# Minibinder variants against glucosamine 6-phosphate N-acetyltransferase

The target was glucosamine 6-phosphate N-acetyltransferase.

Target sequence: AENMQHLKNPFMILWSLFVVEDTKLGAIVATATLVIEHKFTHSCAKRGRIEDVVVSGDCRGKQLGKLLMSTLTLLSKRLNCYKITLECLPKNVAFYTKFGYSVSEENYMYQRFFN

Starting binder sequence: GKLAKIKIRKIPGSDPNNPTFLIFRGSLNPDNPDEEYRVTITGPYAMEASALLIKYVMAMAEAGDEDSEDAEEVTEIAMDEGVDLEEFLALIN

Structure prediction before any mutation:
Amino acid sequence: AENMQHLKNPFMILWSLFVVEDTKLGAIVATATLVIEHKFTHSCAKRGRIEDVVVSGDCRGKQLGKLLMSTLTLLSKRLNCYKITLECLPKNVAFYTKFGYSVSEENYMYQRFFN
Amino acid sequence: GKLAKIKIRKIPGSDPNNPTFLIFRGSLNPDNPDEEYRVTITGPYAMEASALLIKYVMAMAEAGDEDSEDAEEVTEIAMDEGVDLEEFLALIN
């Protein structure tokens, strides 16, 4: 029955919000949103995308950012996503390659609209 | 390694289609008493994500990387209200 719901709604986006707080400081040190897109395909393929990643630049934030990234990567695998993507500044590429992410051969293209 | 006590709670009254899970990591290490964190996960996969987070933390400790600043020795995992123990443990394996 649940699988029939996916067939009735062939394109669906589900997302999960992750917030990591250092409780002694009372400060959020890492966040991310995992976006899962369910595509109408022969296999009902899923694509994962990590958005709105914020990781505090200090040692504590990098440690907890690693926990967050490892969790997101494992979750995407568990959900049978055929790939997971993210966007980052060039200076942060090394951080993500530790988790098996590679620089894309495809260009990111955008168009800004005023207002 | 760091000594850790982990508590997991499903927030009462959260949307059943997008539950909120709270994972609290408390420090038992006298050398690092201030290393506490809390992870809030909201969404349709929050329980699975919570289980994978804990599985990752436990795997780091089992690998014997005691010198890693990320390694945590988990001494207790507590299931608070709203968490089905059998379902959660099945996700950890």
């Amino acid at each position: 029955a649940e699988n029939m719901q996916h067939l009735k709604n062939p394109f669906m986006i589900l997302w999960s919000l992750f917030v990591v707080e250092d409780t002694k400081l009372g400060a959020i040190v890492a966040t991310a949103t995992l976006v899962i897109e369910h595509k109408f395909t022969h296999s009902c393929a899923k694509r994962g995308r990590i958005e709105d990643v914020v990781v505090s630049g200090d040692c504590r934030g990098k440690q907890l950012g690693k926990l967050l990234m490892s969790t997101l990567t494992l979750l995407s695998k568990r959900l049978n996503c055929y790939k997971i993507t993210l966007e980052c500044l060039p200076k942060n590429v090394a951080f993500y390659t530790k988790f098996g992410y590679s620089v894309s051969e495809e260009n990111y293209m955008y168009q800004r609209f005023f207002n | 390694g760091k000594l850790a006590k982990i508590k997991i709670r499903k927030i009462p009254g959260s949307d059943p289609n997008n539950p909120t899970f709270l994972i609290f990591r408390g420090s038992l290490n006298p050398d690092n008493p201030d290393e506490e964190y809390r992870v809030t996960i909201t969404g349709p996969y929050a329980m699975e994500a919570s289980a994978l987070l804990i599985k990752y933390v436990m795997a780091m400790a089992e690998a014997g990387d005691e010198d890693s600043e990320d390694a945590e020795e988990v001494t207790e995992i507590a299931m608070d209200e709203g968490v089905d123990l059998e379902e959660f443990l099945a996700l950890i394996n």

All structures were computed rather than measured, so every effect on binding is a prediction.

## The first helix and third strand of the binder

The first variant combined K2Q, L52W and L53M. Binder K2 had no lasting contact, while in the first helix L52 lay against target L74, L75 and R78, and L53 against target L67 and T71. After these swaps, the binder was predicted to hold the target far more loosely than the starting design, which remained the reference. M53 added target F18, but W52 lost target L75, as did binder Y45. The bulky indole may have disturbed the fit against the target's helix.

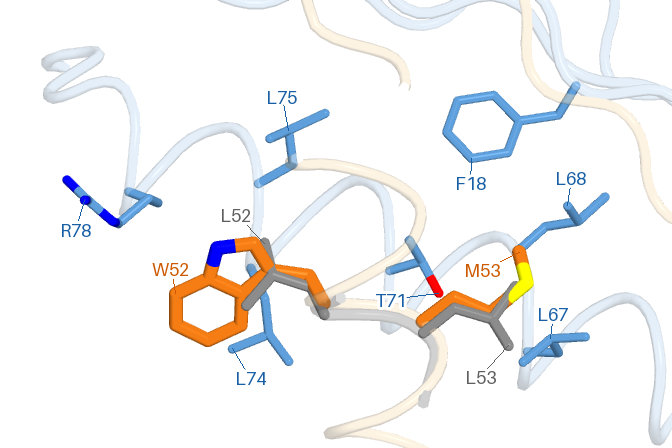
L52W and L53M near target F18, L67, T71, L74, L75 and R78, with old side chains gray, new ones orange and target residues blue. Dashes in these pictures mark polar contacts in a single prediction; only those that persist from model to model count as bonds in the text.

The next swaps were E36Q, A49I, Y56W and V57A. Binder E36, on the third strand, hydrogen-bonded to target T23 and R60. In the helix, A49 touched target F18, Y56 met target L67 and S70, and V57 grazed L67. This variant was expected to bind much less tightly than the reference. Q36 kept target T23 but lost R60, I49 added L75, and W56 traded L67 for T71. Larger side chains at 49 and 56 possibly shifted the helix.

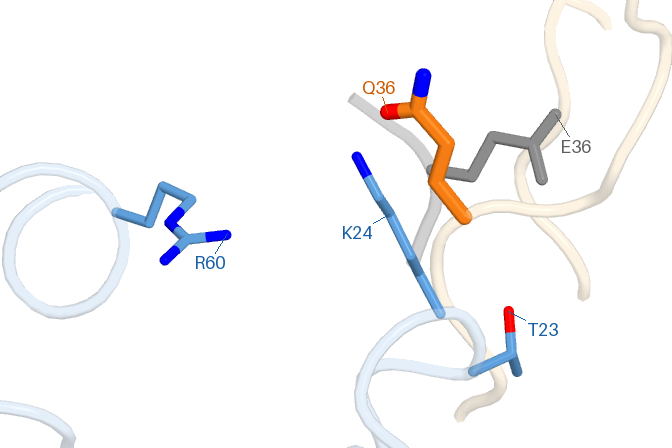
E36Q with target T23, K24 and R60.

D34S, I41K, A49L and L52Q were tested together. Binder D34 formed a salt bridge with target K24, I41 and A49 both rested on target F18, and L52 covered target L74, L75 and R78. Predicted engagement with the target fell sharply. No reliable bound arrangement emerged, so new contacts could not be assigned. Placing a charge and an amide against nonpolar surfaces was a plausible cause.

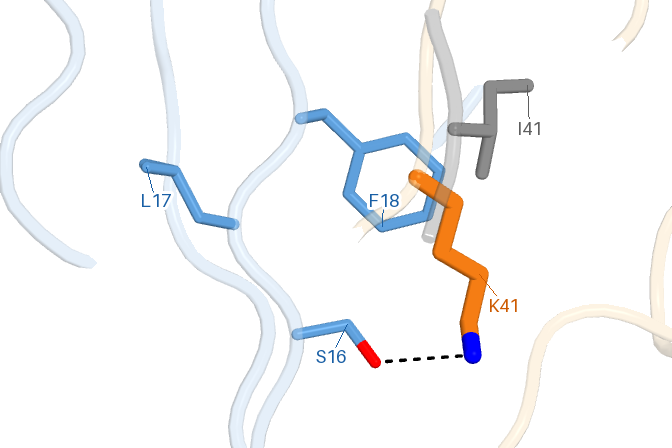
I41K beside target S16, L17 and F18.

## Binder position 37 and the target's helical face

Another variant carried N18R, R25L and Y37F. Binder N18 and R25 made no persistent contacts, and Y37 lay on target L64 and L67. With these swaps, the modelled binder held the target more tightly, and it became the reference. F37 settled among target V20, D22, V29, R60 and L64, perhaps more easily without a hydroxyl to accommodate. R18 reached target M12 and W15, hydrogen-bonding to the W15 backbone, and L25 brushed target L67. Any of the three could have contributed.

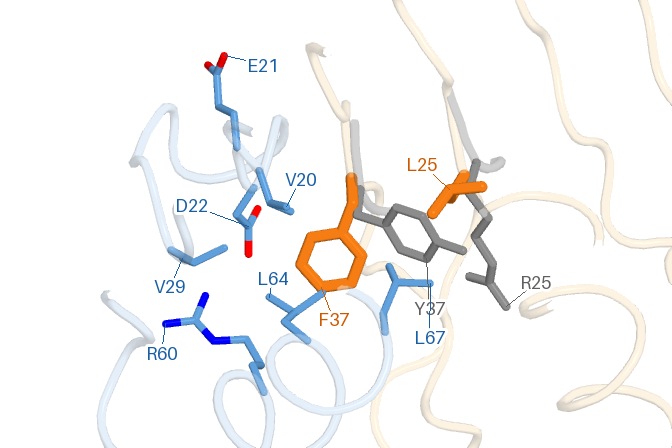
Y37F and R25L with target V20, D22, V29, R60, L64 and L67.

D34K, F37E and L52Q followed. They altered a loop residue that only skimmed target K24, the ring beside target V20 and L64, and the leucine on target L74, L75 and R78. The variant was predicted to bind less tightly than the reference. E37 formed a salt bridge with target R60 but left V29 and L64, Q52 kept only target L75, and K34 had no stable partner. The new ion pair apparently did not repay the lost nonpolar packing.

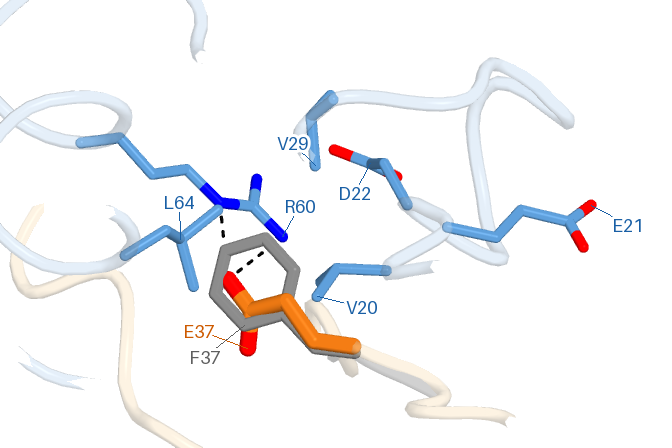
F37E among target V20, D22, V29, R60 and L64.

I41F, L52E and V57S replaced binder residues that touched target F18, the L74/L75/R78 patch and, faintly, L67, respectively. Engagement likely weakened in the model. F41 stayed on target F18 and S57 still grazed L67, while E52 paired with target R78 and lost L75. A carboxylate was probably a poor substitute for leucine on this largely hydrophobic patch.

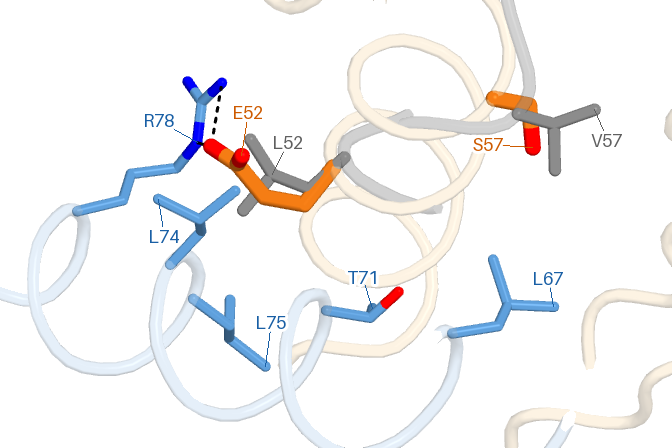
L52E and V57S facing target L67, T71, L74, L75 and R78.

The next variant contained P16I, N29Q and Y56L. Binder P16 had no regular partner, N29 lightly touched target C59 and Q63, and Y56 lay on target L67 and S70. Afterward, the binder was predicted to hold on about as tightly as the reference, which was retained. Q29 hydrogen-bonded to target Q63, and L56 added target T71 and L74. Position 56 appeared not to need a ring.

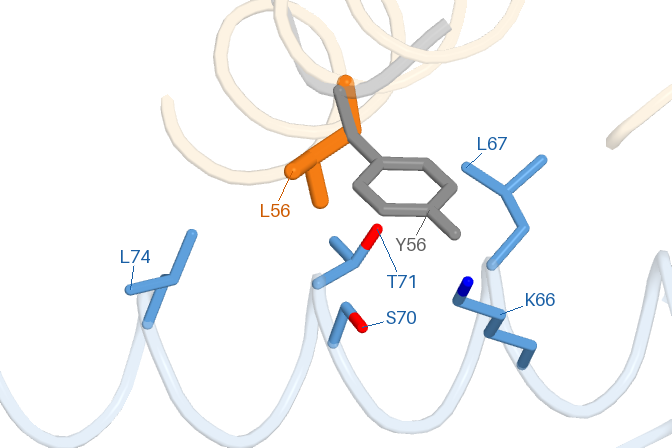
Y56L with target K66, L67, S70, T71 and L74.

L28M, D34N, E35D and L53F were then combined. Binder L28 made a backbone hydrogen bond to target Q63, D34 skimmed target K24, E35 touched target R60 near the like-charged D22, and L53 met target L67 and T71. This variant was expected to bind about as well as the reference and was not kept. The altered loop residues lost their contacts, while F53 lay on target L67 and L68. Those loop contacts were probably minor, and a phenyl ring seemed to fit at 53.

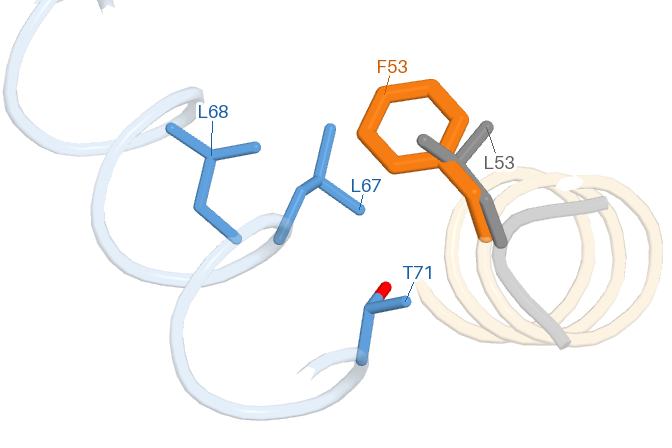
L53F against target L67, L68 and T71.

F37K, Y45A and Y56V removed three binder rings. F37 had occupied the site around target V20, Y45 had touched target H6, I36, L75 and L79, and Y56 had met target L67 and S70. Predicted engagement remained steady, and the reference stood. K37 formed a salt bridge with target D22, despite the nearby R60, and its aliphatic stem preserved contact with V20, V29 and L64, which may explain the tolerance. A45 kept only target L79, and V56 retained both tyrosine partners.

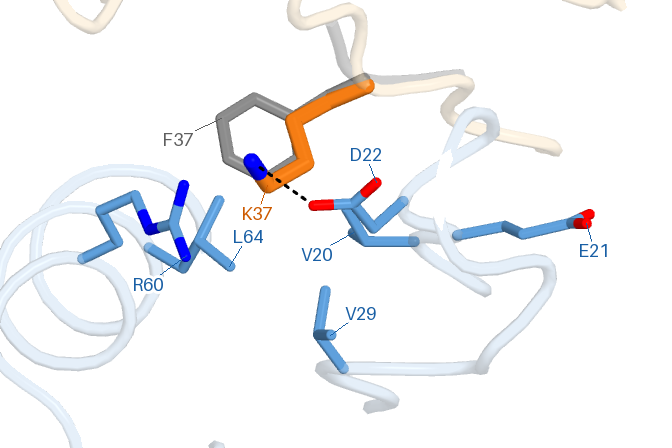
F37K among target V20, D22, V29, R60 and L64.

N17T, L52P and L53W changed a loop residue that grazed target Q5 and the binder leucines spanning target L67 to R78. After the swaps, the computed hold on the target was far looser than that of the reference. P52 touched target T71 and L74 but lost L75 and R78, and W53 lay on target L67 and L68. Proline lacks the backbone NH needed within a helix and may have distorted it, although the large indole could also have contributed.

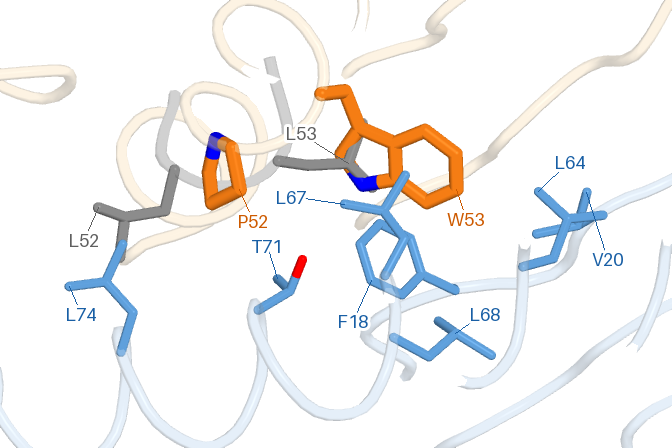
L52P and L53W near target F18, V20, L64, L67, L68, T71 and L74.

## The paired strands and their surroundings

R18W, F37A and V39S came next. Binder R18 touched target M12 and hydrogen-bonded to W15, while F37 and V39 both covered target V20. The variant was predicted to bind much less tightly than the reference. W18 still touched target W15 but lost the hydrogen bond, and A37 and S39 only brushed the target strand. Shortening both side chains probably left target V20 and its neighbors poorly covered.

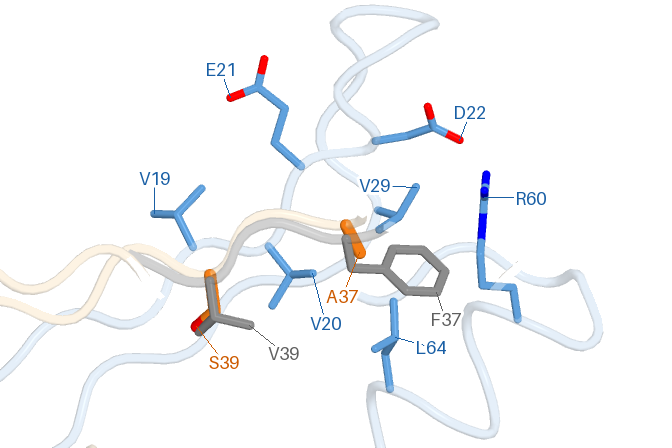
F37A and V39S with target V19, V20, D22, V29, R60 and L64.

A further variant combined R18K, F37Q, L52M and Y56K. The original binder residues met target M12 and W15, the V20 site, the L74/L75/R78 patch, and L67 and S70, respectively. Modelled engagement was essentially unchanged, so the reference stayed. K18 kept target W15, Q37 kept only V20, and K56 lay on S70 and L74. M52 preserved all the leucine's partners, suggesting that a flexible nonpolar chain suited that patch.

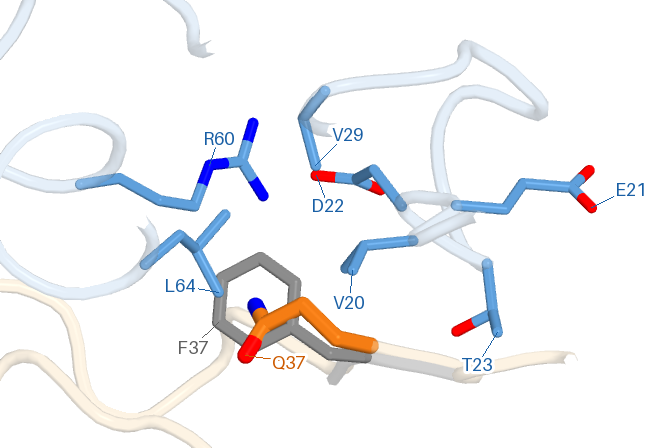
F37Q near target V20, D22, V29, R60 and L64.

R18K was also tested with F37Y, Y45N and A49M. Binder R18 had engaged target M12 and W15, F37 the V20 site, Y45 target H6, I36, L75 and L79, and A49 target F18. With these swaps, the binder was expected to hold on more loosely than the reference. K18 had no stable contact, Y37 lost target R60 and L64, and N45 kept only L79. M49 spread across target S16, F18, L72 and L75. Since lysine at 18 and alanine at 45 had been tolerated, the hydroxyl at 37 or crowding at 49 were plausible causes.

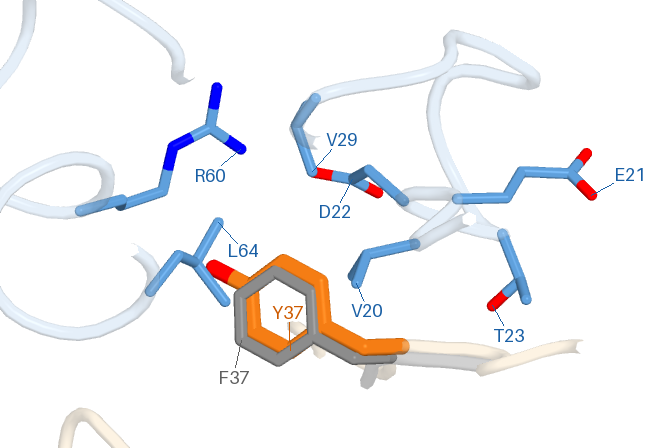
F37Y near target V20, D22, V29, R60 and L64.

E35D, F37L and R38K altered the binder around the start of its third strand. E35 touched target R60, F37 filled the V20 site, and R38 joined target E21 through both backbone and salt bridge. The variant was predicted to bind as well as the reference and was not adopted. D35 lost target R60, and L37 kept V20 and D22. K38 preserved both links to target E21, so either basic residue seemed adequate.

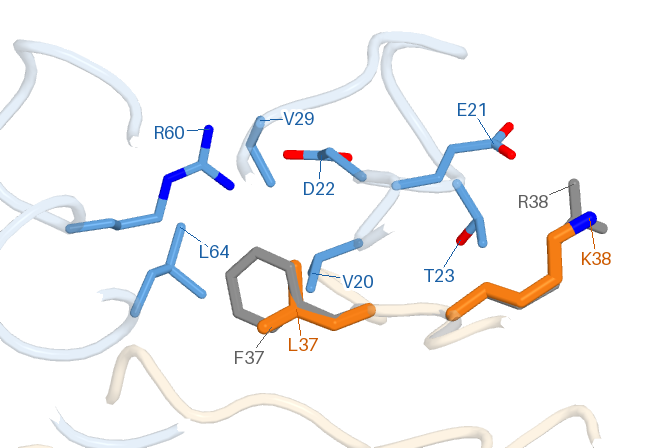
F37L and R38K with target V20, E21, D22, T23 and V29.

R18V, N29R, T42Y and G43N were introduced together. Binder R18 hydrogen-bonded to target W15, N29 skimmed C59 and Q63, T42 paired with the L17 backbone, and G43 grazed W15 and S16. Computed engagement dropped steeply. V18 lost its contacts, although R29 reached target R60, Y42 added packing on L17 and V19, and N43 hydrogen-bonded to S16. The added contacts did not explain the decline. Losing the W15 contact, or glycine's backbone freedom at the strand's end, might have mattered.

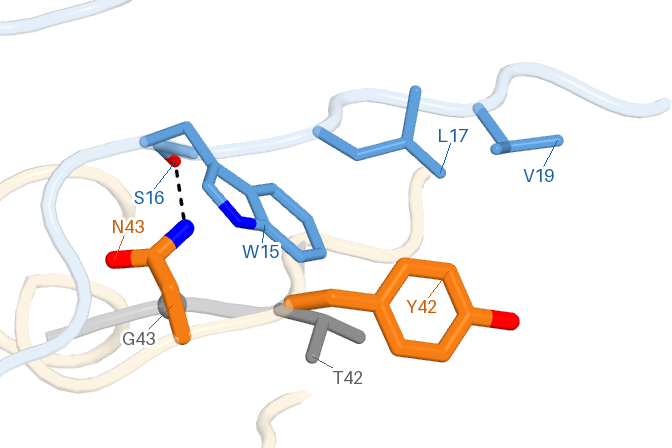
T42Y and G43N alongside target W15, S16, L17 and V19.

## The rim near target Q63

N32D, M60E, E66D and E72Y changed peripheral binder positions. M60 lightly touched target Q63, and the others had no lasting contact. After these swaps, the binder was predicted to hold the target more tightly, and it became the reference. D32 formed a salt bridge with target K24, Y72 lay on target Q63 and L67, E60 grazed target K66, and D66 remained free. Binder G1 and L3 also reached target R60. Extending the interface while preserving its center probably helped, though no swap was isolated.

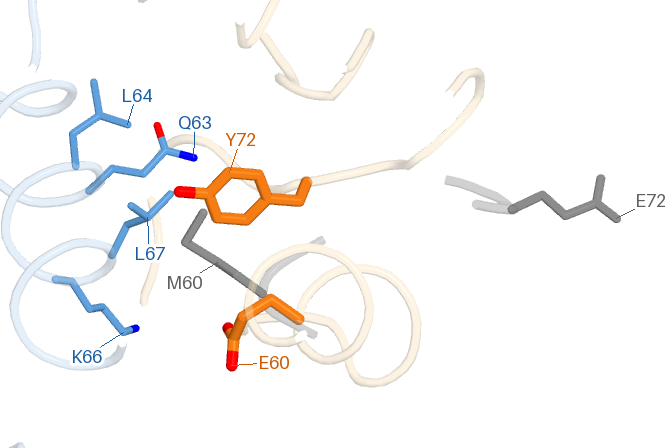
E72Y and M60E near target Q63, L64, K66 and L67, with the old binder superimposed on the new pose.

## The complete interface

The best design carried N18R, R25L, Y37F, N32D, M60E, E66D and E72Y. It was predicted to bind far better than the starting design, with a confidently modelled interface.

Final binder sequence: GKLAKIKIRKIPGSDPNRPTFLIFLGSLNPDDPDEEFRVTITGPYAMEASALLIKYVMAEAEAGDDDSEDAYEVTEIAMDEGVDLEEFLALIN

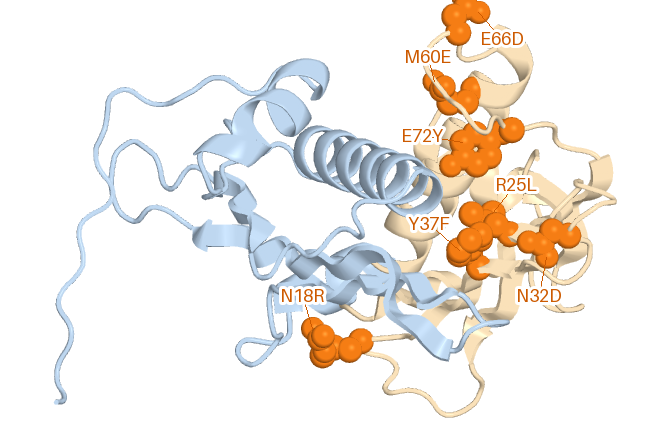
The final complex, with the target pale blue, the binder pale orange and side chains that differ from the start shown as orange spheres.

The predictions favored a binder strand whose positions 36, 38, 40 and 42 paired with the backbone of target T23, E21, V19 and L17. Along it, they favored a basic residue at 38 for target E21, valine at 39 and isoleucine at 41 over target V20 and F18, and glycine at 43. Phenylalanine at 37 belonged to the best design, though leucine, lysine and glutamine were tolerated.

Against the target's helix, the models preferred alanine at binder position 49, leucine or methionine at 52, and leucine or phenylalanine at 53. Position 56 accepted several side chains. At the edges, they favored arginine at 18 for target W15, aspartate at 32 for target K24, and tyrosine at 72 over target Q63 and L67.

Because swaps were always tested in groups, the cautions are inferences. The predictions disfavored variants with larger residues at 49, polar residues or proline at 52, tryptophan at 52, 53 or 56, or shortened side chains at both 37 and 39. They also argued against giving up central nonpolar packing to gain a salt bridge.